# Fitting a minibinder to an aromatic patch on a Belliella protein

A phenylalanine on a target helix, surrounded by hydrophobic binder side chains, is the hub of this site. The target is a DUF1569 domain-containing protein from Belliella, and its partner is a 64-residue minibinder.

Target sequence: MGKSIYSKGAIEEISTRMNGLQADQISLWGSMNPTEMLVHCNLANAAILASSKATQSPSMKQRFYKFIFFHVKKDFPKGARGAKRFDVKGKVDEKTFEEEKSKFLHLLNKFRDLDRKLEAQHPIFGALSHNYWGKFVWKHLDHHLKQFGL

Starting binder: ESLKEFFSFFFSSSSPEDLREIVEFFGLSKEELVRLYRIFYDLTGGSGFPYSLEEFLELWEERR

Computed backbone of the complex, before any changes:
């Protein structure tokens, strides 16, 4: 089982790593600049935090994808073609870096004090339990921090 | 035992192309495929898994 955003010290770890991000930093892979990465993460985390409980069981294909992603694959796939609704390349004003960094940290801290379980549907994996969402969030943020050598 | 039943059924009903799509989606390395084989062989109880290791790896040796 992988690390979770709910784990002791996980939010603090992500915060410390994110604070090292510089606005003019060059990614190790992919094409996003730091501000685009922040906006991407903020859109994803805001959507997760605002999500409603899934109403359908995962399909067999979704259950298989979930198994591989959470129990086999060590890292988030590099250059992932994830949800296109969060693809912000070329759509972000780099001057908003400090604002988006503050927003990132604000949204991150919301995972500490959730008022309900996260049980929403993921497009690839279908319905995820509260614990699986915690692992997804950590893995996603860890991936983008690693993308910038953090 | 529900994981055993799930994976035994999944592999008996899935086409090689479905499996290849998953490998491509995750970008699985050869080392990850070997680990995946061992996991599925154990989960299906061996007799429920239709591939030898060599056959399993050959499913993903077709380069794109």
């Amino acid at each position: 089982m992988g690390k979770s955003i709910y784990s002791k010290g996980a939010i603090e770890e992500i915060s410390t790593r994110m604070n090292g991000l510089q606005a003019d930093q060059i990614s190790l892979w992919g094409s996003m600049n730091p501000t685009e990465m922040l906006v991407h993460c903020n859109l994803a985390n805001a959507a997760i935090l605002a999500s409603s409980k899934a109403t359908q069981s995962p399909s067999m294909k979704q259950r298989f994808y979930k198994f591989i992603f959470f129990h086999v694959k060590k890292d988030f796939p590099k250059g992932a073609r994830g949800a296109k609704r969060f693809d912000v390349k070329g759509k972000v004003d780099e001057k908003t870096f400090e604002e988006e960094k503050s927003k990132f940290l604000h949204l991150l801290n919301k995972f500490r004090d959730l008022d309900r379980k996260l049980e929403a549907q993921h497009p690839i994996f279908g319905a995820l339990s509260h614990n699986y969402w915690g692992k997804f969030v950590w893995k996603h943020l860890d991936h983008h921090l690693k993308q910038f050598g953090l | 035992e529900s994981l055993k039943e799930f994976f035994s059924f999944f592999f008996s009903s899935s086409s090689p192309e479905d499996l290849r799509e998953i490998v491509e989606f995750f970008g699985l390395s050869k080392e990850e495929l070997v680990r995946l084989y061992r996991i599925f062989y154990d989960l299906t109880g061996g007799s429920g898994f239709p591939y030898s290791l060599e056959e399993f790896l050959e499913l993903w040796e077709e380069r794109r």

All structures and binding outcomes here are computed, and none comes from an experiment.

That central residue is the target's Phe64. With Met60, Tyr65, Phe67, Ile68 and Phe69, it forms a hydrophobic patch flanked by Lys61, Arg63 and Lys73. Each mutant is made from the incumbent, the best design so far, and compared with it.

## The aromatic patch and its rim

What does F26M do in the binder's second helix?

Result: Predicted affinity is lower. Binder Phe26 rests against the target's Tyr65, Ile68 and Phe69, whereas the methionine mutant cannot be placed reliably. A flat ring probably suits these aromatic neighbours better than a flexible chain does.

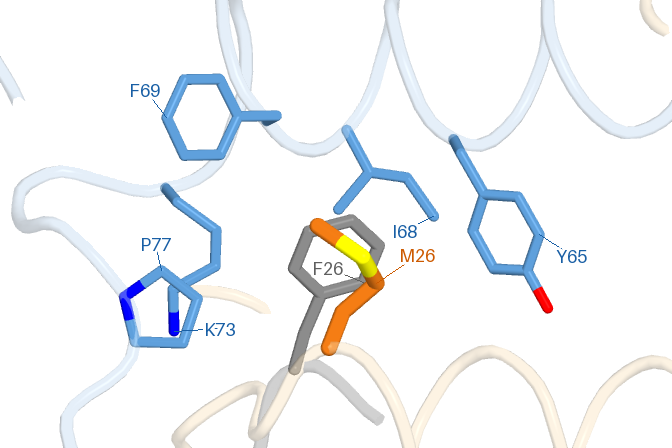
F26M, with the old side chain gray, the new one orange, and target Tyr65, Ile68, Phe69, Lys73 and Pro77 blue. These views use one predicted model apiece and draw its polar contacts as dashes; the discussion ignores those that don't recur across predictions.

How does the binder respond to F6Q+F11L+F25L+F40M, spread over three helices?

Result: The set is predicted to be tolerated, and the starting design stays. On the target, Gln6 keeps Met60 but loses Arg63, Leu11 lets go of Phe64, Leu25 still meets Tyr65 and Ile124, and Met40 keeps Phe64 but loses Phe67. Gains elsewhere may compensate, including binder Phe26 reaching target Phe125 and new hydrogen bonds to target Lys73 and Lys74.

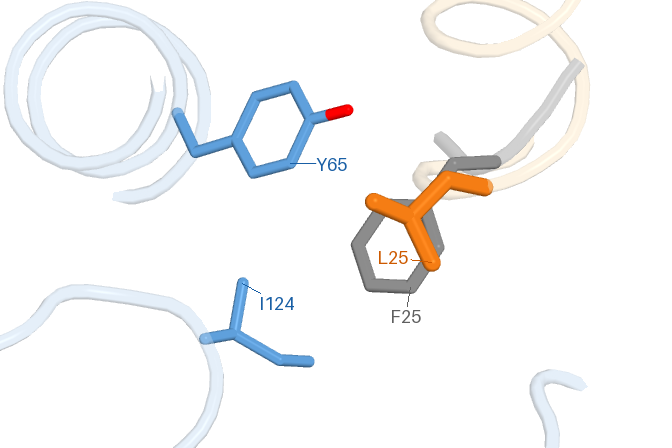
F25L beside target Tyr65 and Ile124.

What follows from F9A+E21I+E32T+I39A?

Result: This mutant is expected to be a weaker binder, and its pose is uncertain. It removes the salt bridges from binder Glu21 and Glu32 to target Lys61 and Lys73, and truncates side chains that covered target Met60 and Phe67. Any of these losses could be responsible.

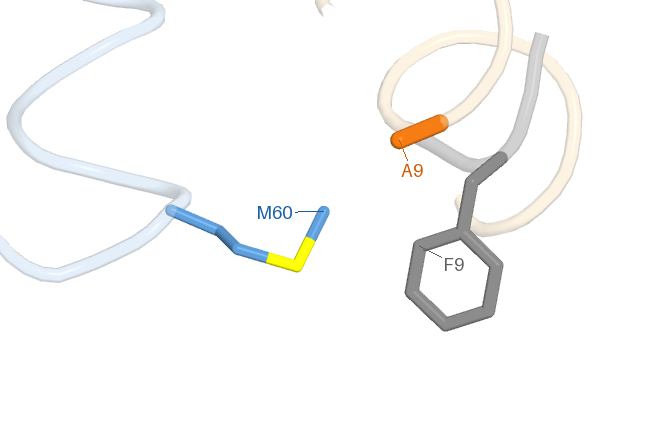
F9A near target Met60, with the mutant laid onto the earlier design's pose.

Does shortening an acid in the third helix, E32D, matter?

Result: Predicted affinity is about the same, so the mutation is left behind. Binder Glu32 lies against target Lys73 and forms a salt bridge with it. Aspartate retains the charge, but without a dependable pose it is unclear whether the bridge survives.

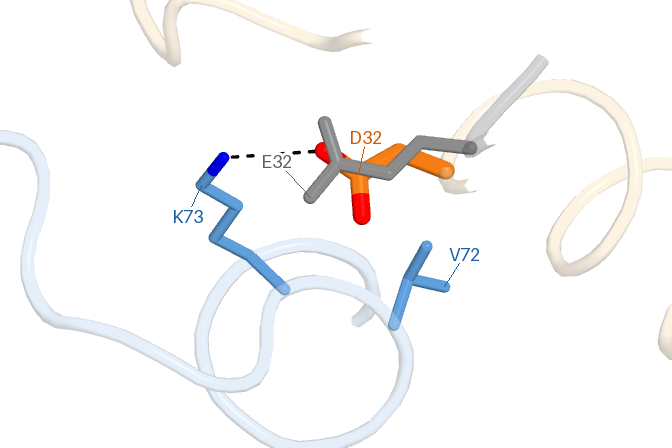
E32D beside target Val72 and Lys73.

What about G27E, in the loop after the second helix?

Result: It is predicted to be harmless, without displacing the incumbent. Binder Gly27 only grazes target Lys73, while glutamate reaches the backbone of target Gly79 with a hydrogen bond. The gain may be offset, since binder Arg35 loses its bond to target Val72 and binder Phe40 leaves target Phe67.

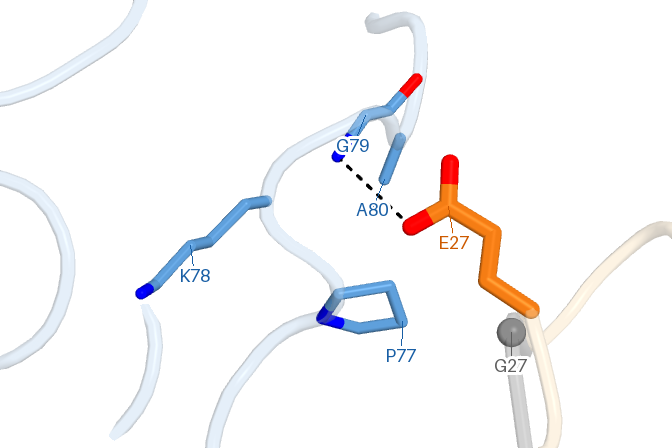
G27E with target Pro77, Lys78, Gly79 and Ala80.

## Around the target's Met60, Phe64 and Tyr65

How does F10E fare in the first helix?

Result: The mutation is predicted to be damaging. Binder Phe10 covers target Met60 and Phe64, and no trustworthy pose emerges with glutamate. A likely reason is that a carboxylate gives up the ring's packing and is costly to bury against nonpolar neighbours.

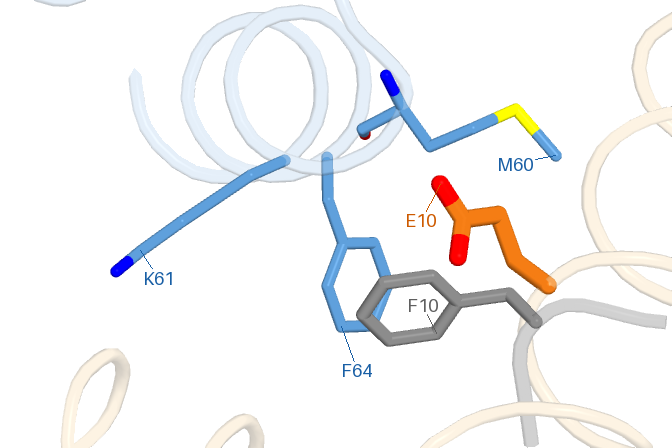
F10E among target Met60, Lys61 and Phe64.

What happens when F10Y+I22T adds hydroxyl groups to the first and second helices?

Result: The pair performs on a par with the incumbent in silico and is not adopted. Binder Tyr10 still covers target Met60 and Phe64, and Thr22, like isoleucine, meets target Phe64 and Tyr65, although binder Phe40 slips off target Phe67. Preserving the ring and the branched shape may be what makes the added polarity acceptable.

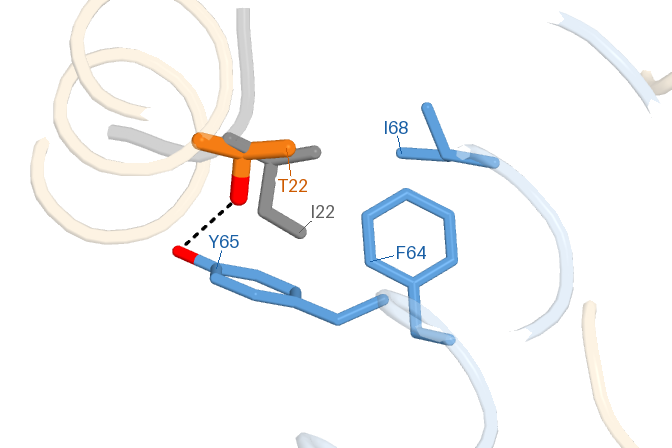
I22T beside target Phe64, Tyr65 and Ile68.

What is the effect of F9L in the first helix?

Result: Predicted affinity is essentially unchanged, and the incumbent stands. Binder Phe9 touches only target Met60, a contact leucine could plausibly supply. The mutant's placement is too uncertain to confirm this.

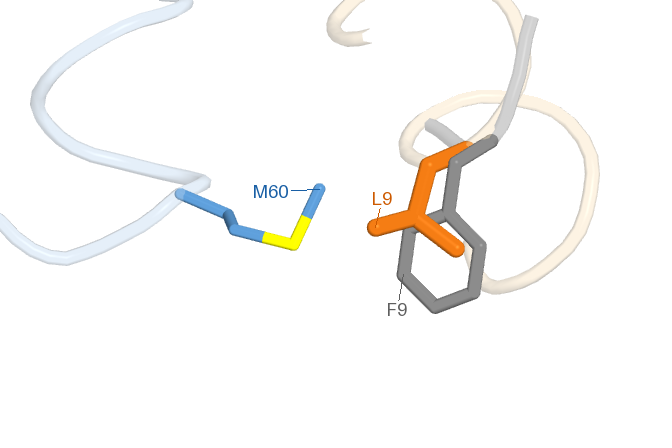
F9L next to target Met60.

How does the second helix take I22F+F26Y?

Result: The mutant underperforms in silico and has no convincing pose. Binder Ile22 and Phe26 both lean on target Tyr65, within the cluster running from Phe64 to Phe69. Enlarging both may crowd that space or bury a hydroxyl, but their effects cannot be separated.

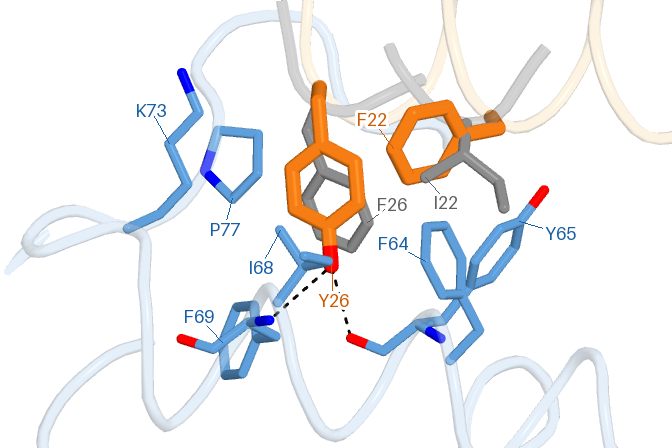
I22F+F26Y with target Phe64, Tyr65, Ile68 and Phe69.

## The hydrophobic centre and the target's Lys73 loop

What comes of combining F10Y+I22T+G27E+F40V?

Result: The combination is predicted to be advantageous and becomes the incumbent. Binder Tyr10 and Thr22 preserve the packing around target Phe64. Glu27 hydrogen-bonds to the backbone of target Lys78 and Gly79, and through its own backbone to target Lys73. Val40 gives up the old contacts with target Phe64 and Phe67, while binder Leu36 picks up Phe67.

The loop bonds plausibly help, yet G27E and F10Y+I22T were each neutral, and F40V is untested alone. No single mutation can take the credit.

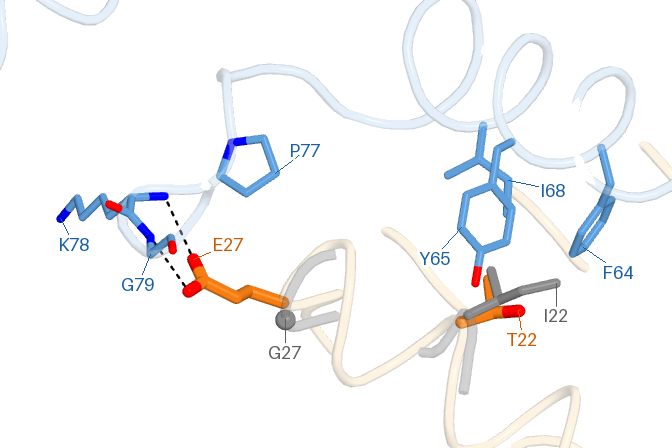
I22T+G27E with target Phe64, Tyr65, Ile68, Pro77, Lys78 and Gly79.

Where does F11H+F26L+L28I+E32L lead?

Result: Predicted affinity is far lower, and the binder cannot be positioned with confidence. In the incumbent, Phe11 meets target Phe64, Phe26 sits among target Tyr65, Ile68 and Phe69, Leu28 makes only glancing contact, and Glu32 pairs with target Lys73. Losing hydrophobic packing and a salt bridge together could explain the large drop.

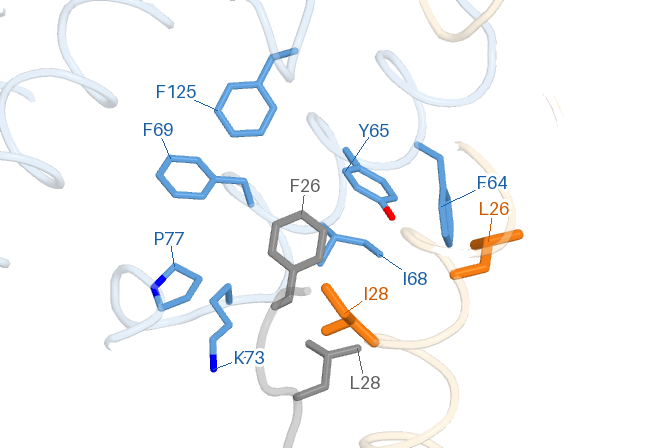
F26L+L28I laid onto the earlier design's pose, near target Tyr65, Ile68, Phe69 and Lys73.

And what does F26L do alone?

Result: It is predicted to be harmful. Binder Leu26 retains target Tyr65, Ile68 and the backbone bond to Lys73, but no longer reaches Phe69. Closer contact between binder Leu28 and target Ile68 does not make up for it. Together with F26M, this suggests that the position needs the ring's shape as well as hydrophobicity.

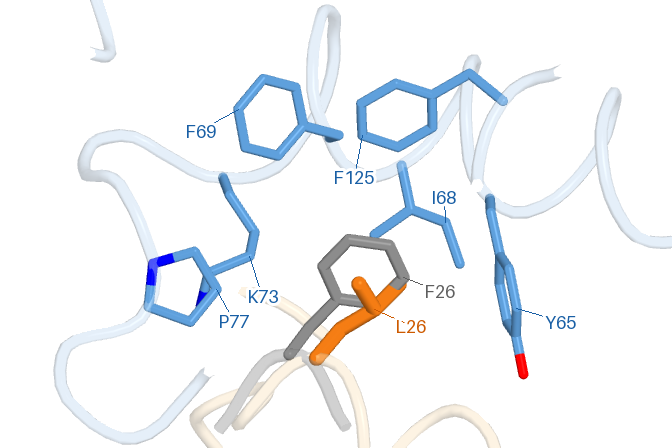
F26L among target Tyr65, Ile68, Phe69 and Phe125.

How does F11M play out in the first helix?

Result: The mutant is expected to be a stronger binder and takes over as incumbent. Binder Met11 contacts target Phe64 as phenylalanine did, and binder Tyr10 now also reaches target Lys61. A long, flexible chain may let the helix settle more comfortably. The shorter leucine, tried alongside other mutations, lost the Phe64 contact.

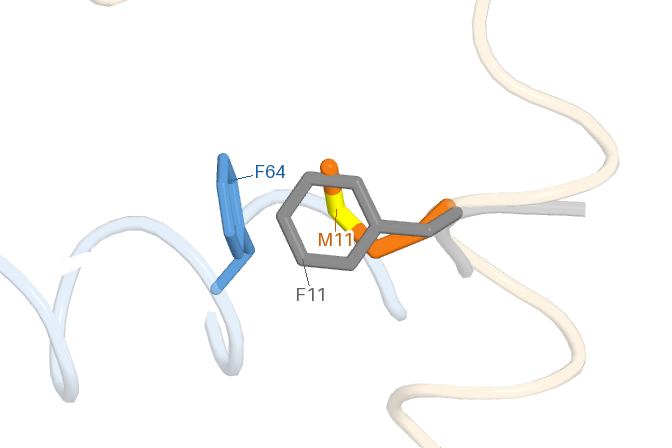
F11M against target Phe64.

What is the outcome of F7E+F26D+E27Q+R35F?

Result: The set is predicted to be severely damaging and yields no reliable pose. Acids replace binder Phe7, which covered target Phe64 and Phe67, and Phe26, which nestled in the cluster around target Phe69. Binder Glu27's loop bonds and Arg35's contact with target Val72 are also at risk. Charge on hydrophobic surfaces is a likely cause, though it is not isolated here.

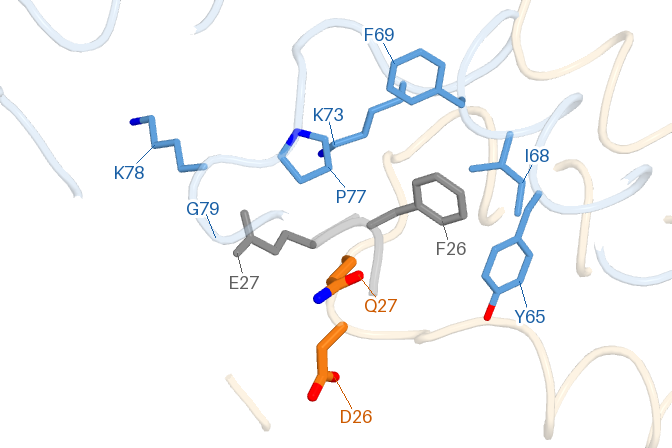
F26D+E27Q laid onto the earlier design's pose, near target Tyr65, Phe69, Lys73, Lys78 and Gly79.

## The target's Phe67 and the edges of the site

What does F7L bring to the first helix?

Result: It outperforms the incumbent in silico and is carried forward. Binder Leu7 keeps the ring's contacts with target Phe64 and Phe67. Binder Glu1 gains a salt bridge to target Arg63 and Leu3 reaches target Phe67, while Tyr10 leaves target Lys61 and Leu36 leaves target Phe64. The smaller side chain may let the binder's N-terminus approach more closely.

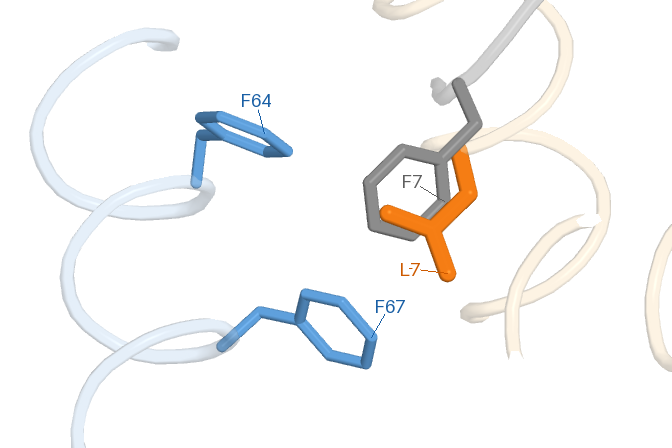
F7L beside target Phe64 and Phe67.

How does E1M+S14I+E32D+I39K compare?

Result: Predicted affinity is higher, and all four mutations are kept. Binder Met1 trades the salt bridge with target Arg63 for a backbone hydrogen bond. Ile14, in a loop, reaches target Phe64 where serine had no lasting contact. Asp32 keeps the salt bridge to target Lys73 but loses the packing there and the bond to Lys74's backbone. Lys39 exchanges target Phe67 for His71, lying against it and bonding to its backbone.

Meanwhile, binder Leu7 leaves target Phe64, and binder Arg35 shifts its hydrogen bond from target His71 to Val72, close to the like charge of Lys74. The new hydrophobic contact at Ile14 may contribute, but the gain belongs to the set.

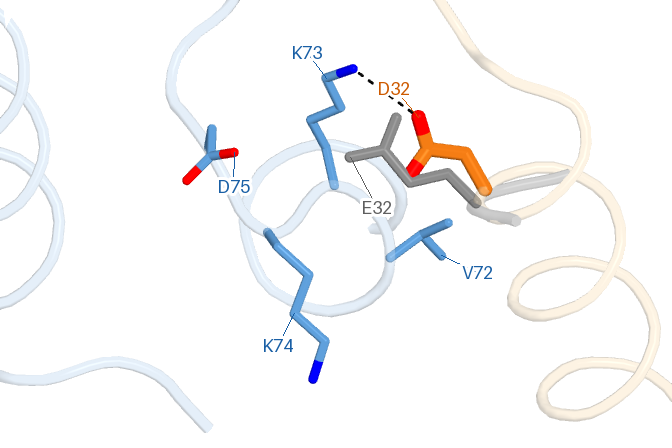
E32D with target Val72, Lys73, Lys74 and Asp75.

What do S13K+L43I change in the first and third helices?

Result: The pair is predicted to be helpful and is retained. Binder residue 13 has no persistent target contact before or after, and Ile43 rests on target Phe67 as leucine did. The contacts do not explain the gain.

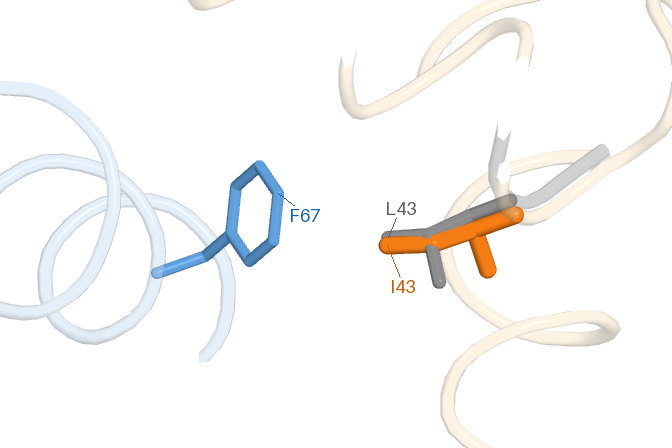
L43I next to target Phe67.

## The interface as a whole

The best design carries E1M+F7L+F10Y+F11M+S13K+S14I+I22T+G27E+E32D+I39K+F40V+L43I. It is expected to be a far stronger binder than the starting design, and its interface is modelled with confidence.

Final binder: MSLKEFLSFYMSKISPEDLRETVEFFELSKEDLVRLYRKVYDITGGSGFPYSLEEFLELWEERR

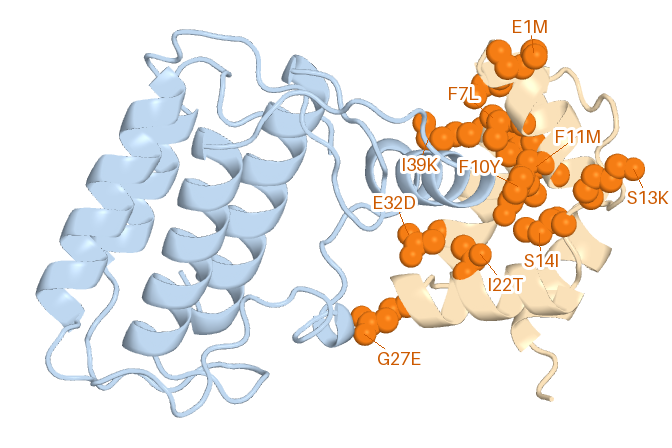
The final complex, with the target pale blue, the binder pale orange and side chains that differ from the start as orange spheres.

The predictions favor phenylalanine at binder position 26, against the target's Tyr65, Ile68, Phe69 and Phe125. They also favor an aromatic ring at position 10, over target Met60 and Phe64. Elsewhere on the patch, rings are not always preferred: methionine at 11 and leucine at 7 each outperform phenylalanine in silico. Binder Ile14 and Thr22 help enclose target Phe64, while Leu3, Leu36 and Ile43 cover target Phe67.

At the rim, the favored designs keep acids at binder positions 21 and 32, opposite target Lys61 and Lys73, and use Glu27 and Arg35 to hydrogen-bond to the target backbone. The predictions argue against replacing Phe26 or putting an acid at position 10. Less certainly, because the mutations came in groups, they also argue against a bulky ring at 22 and against removing the acids that face those lysines.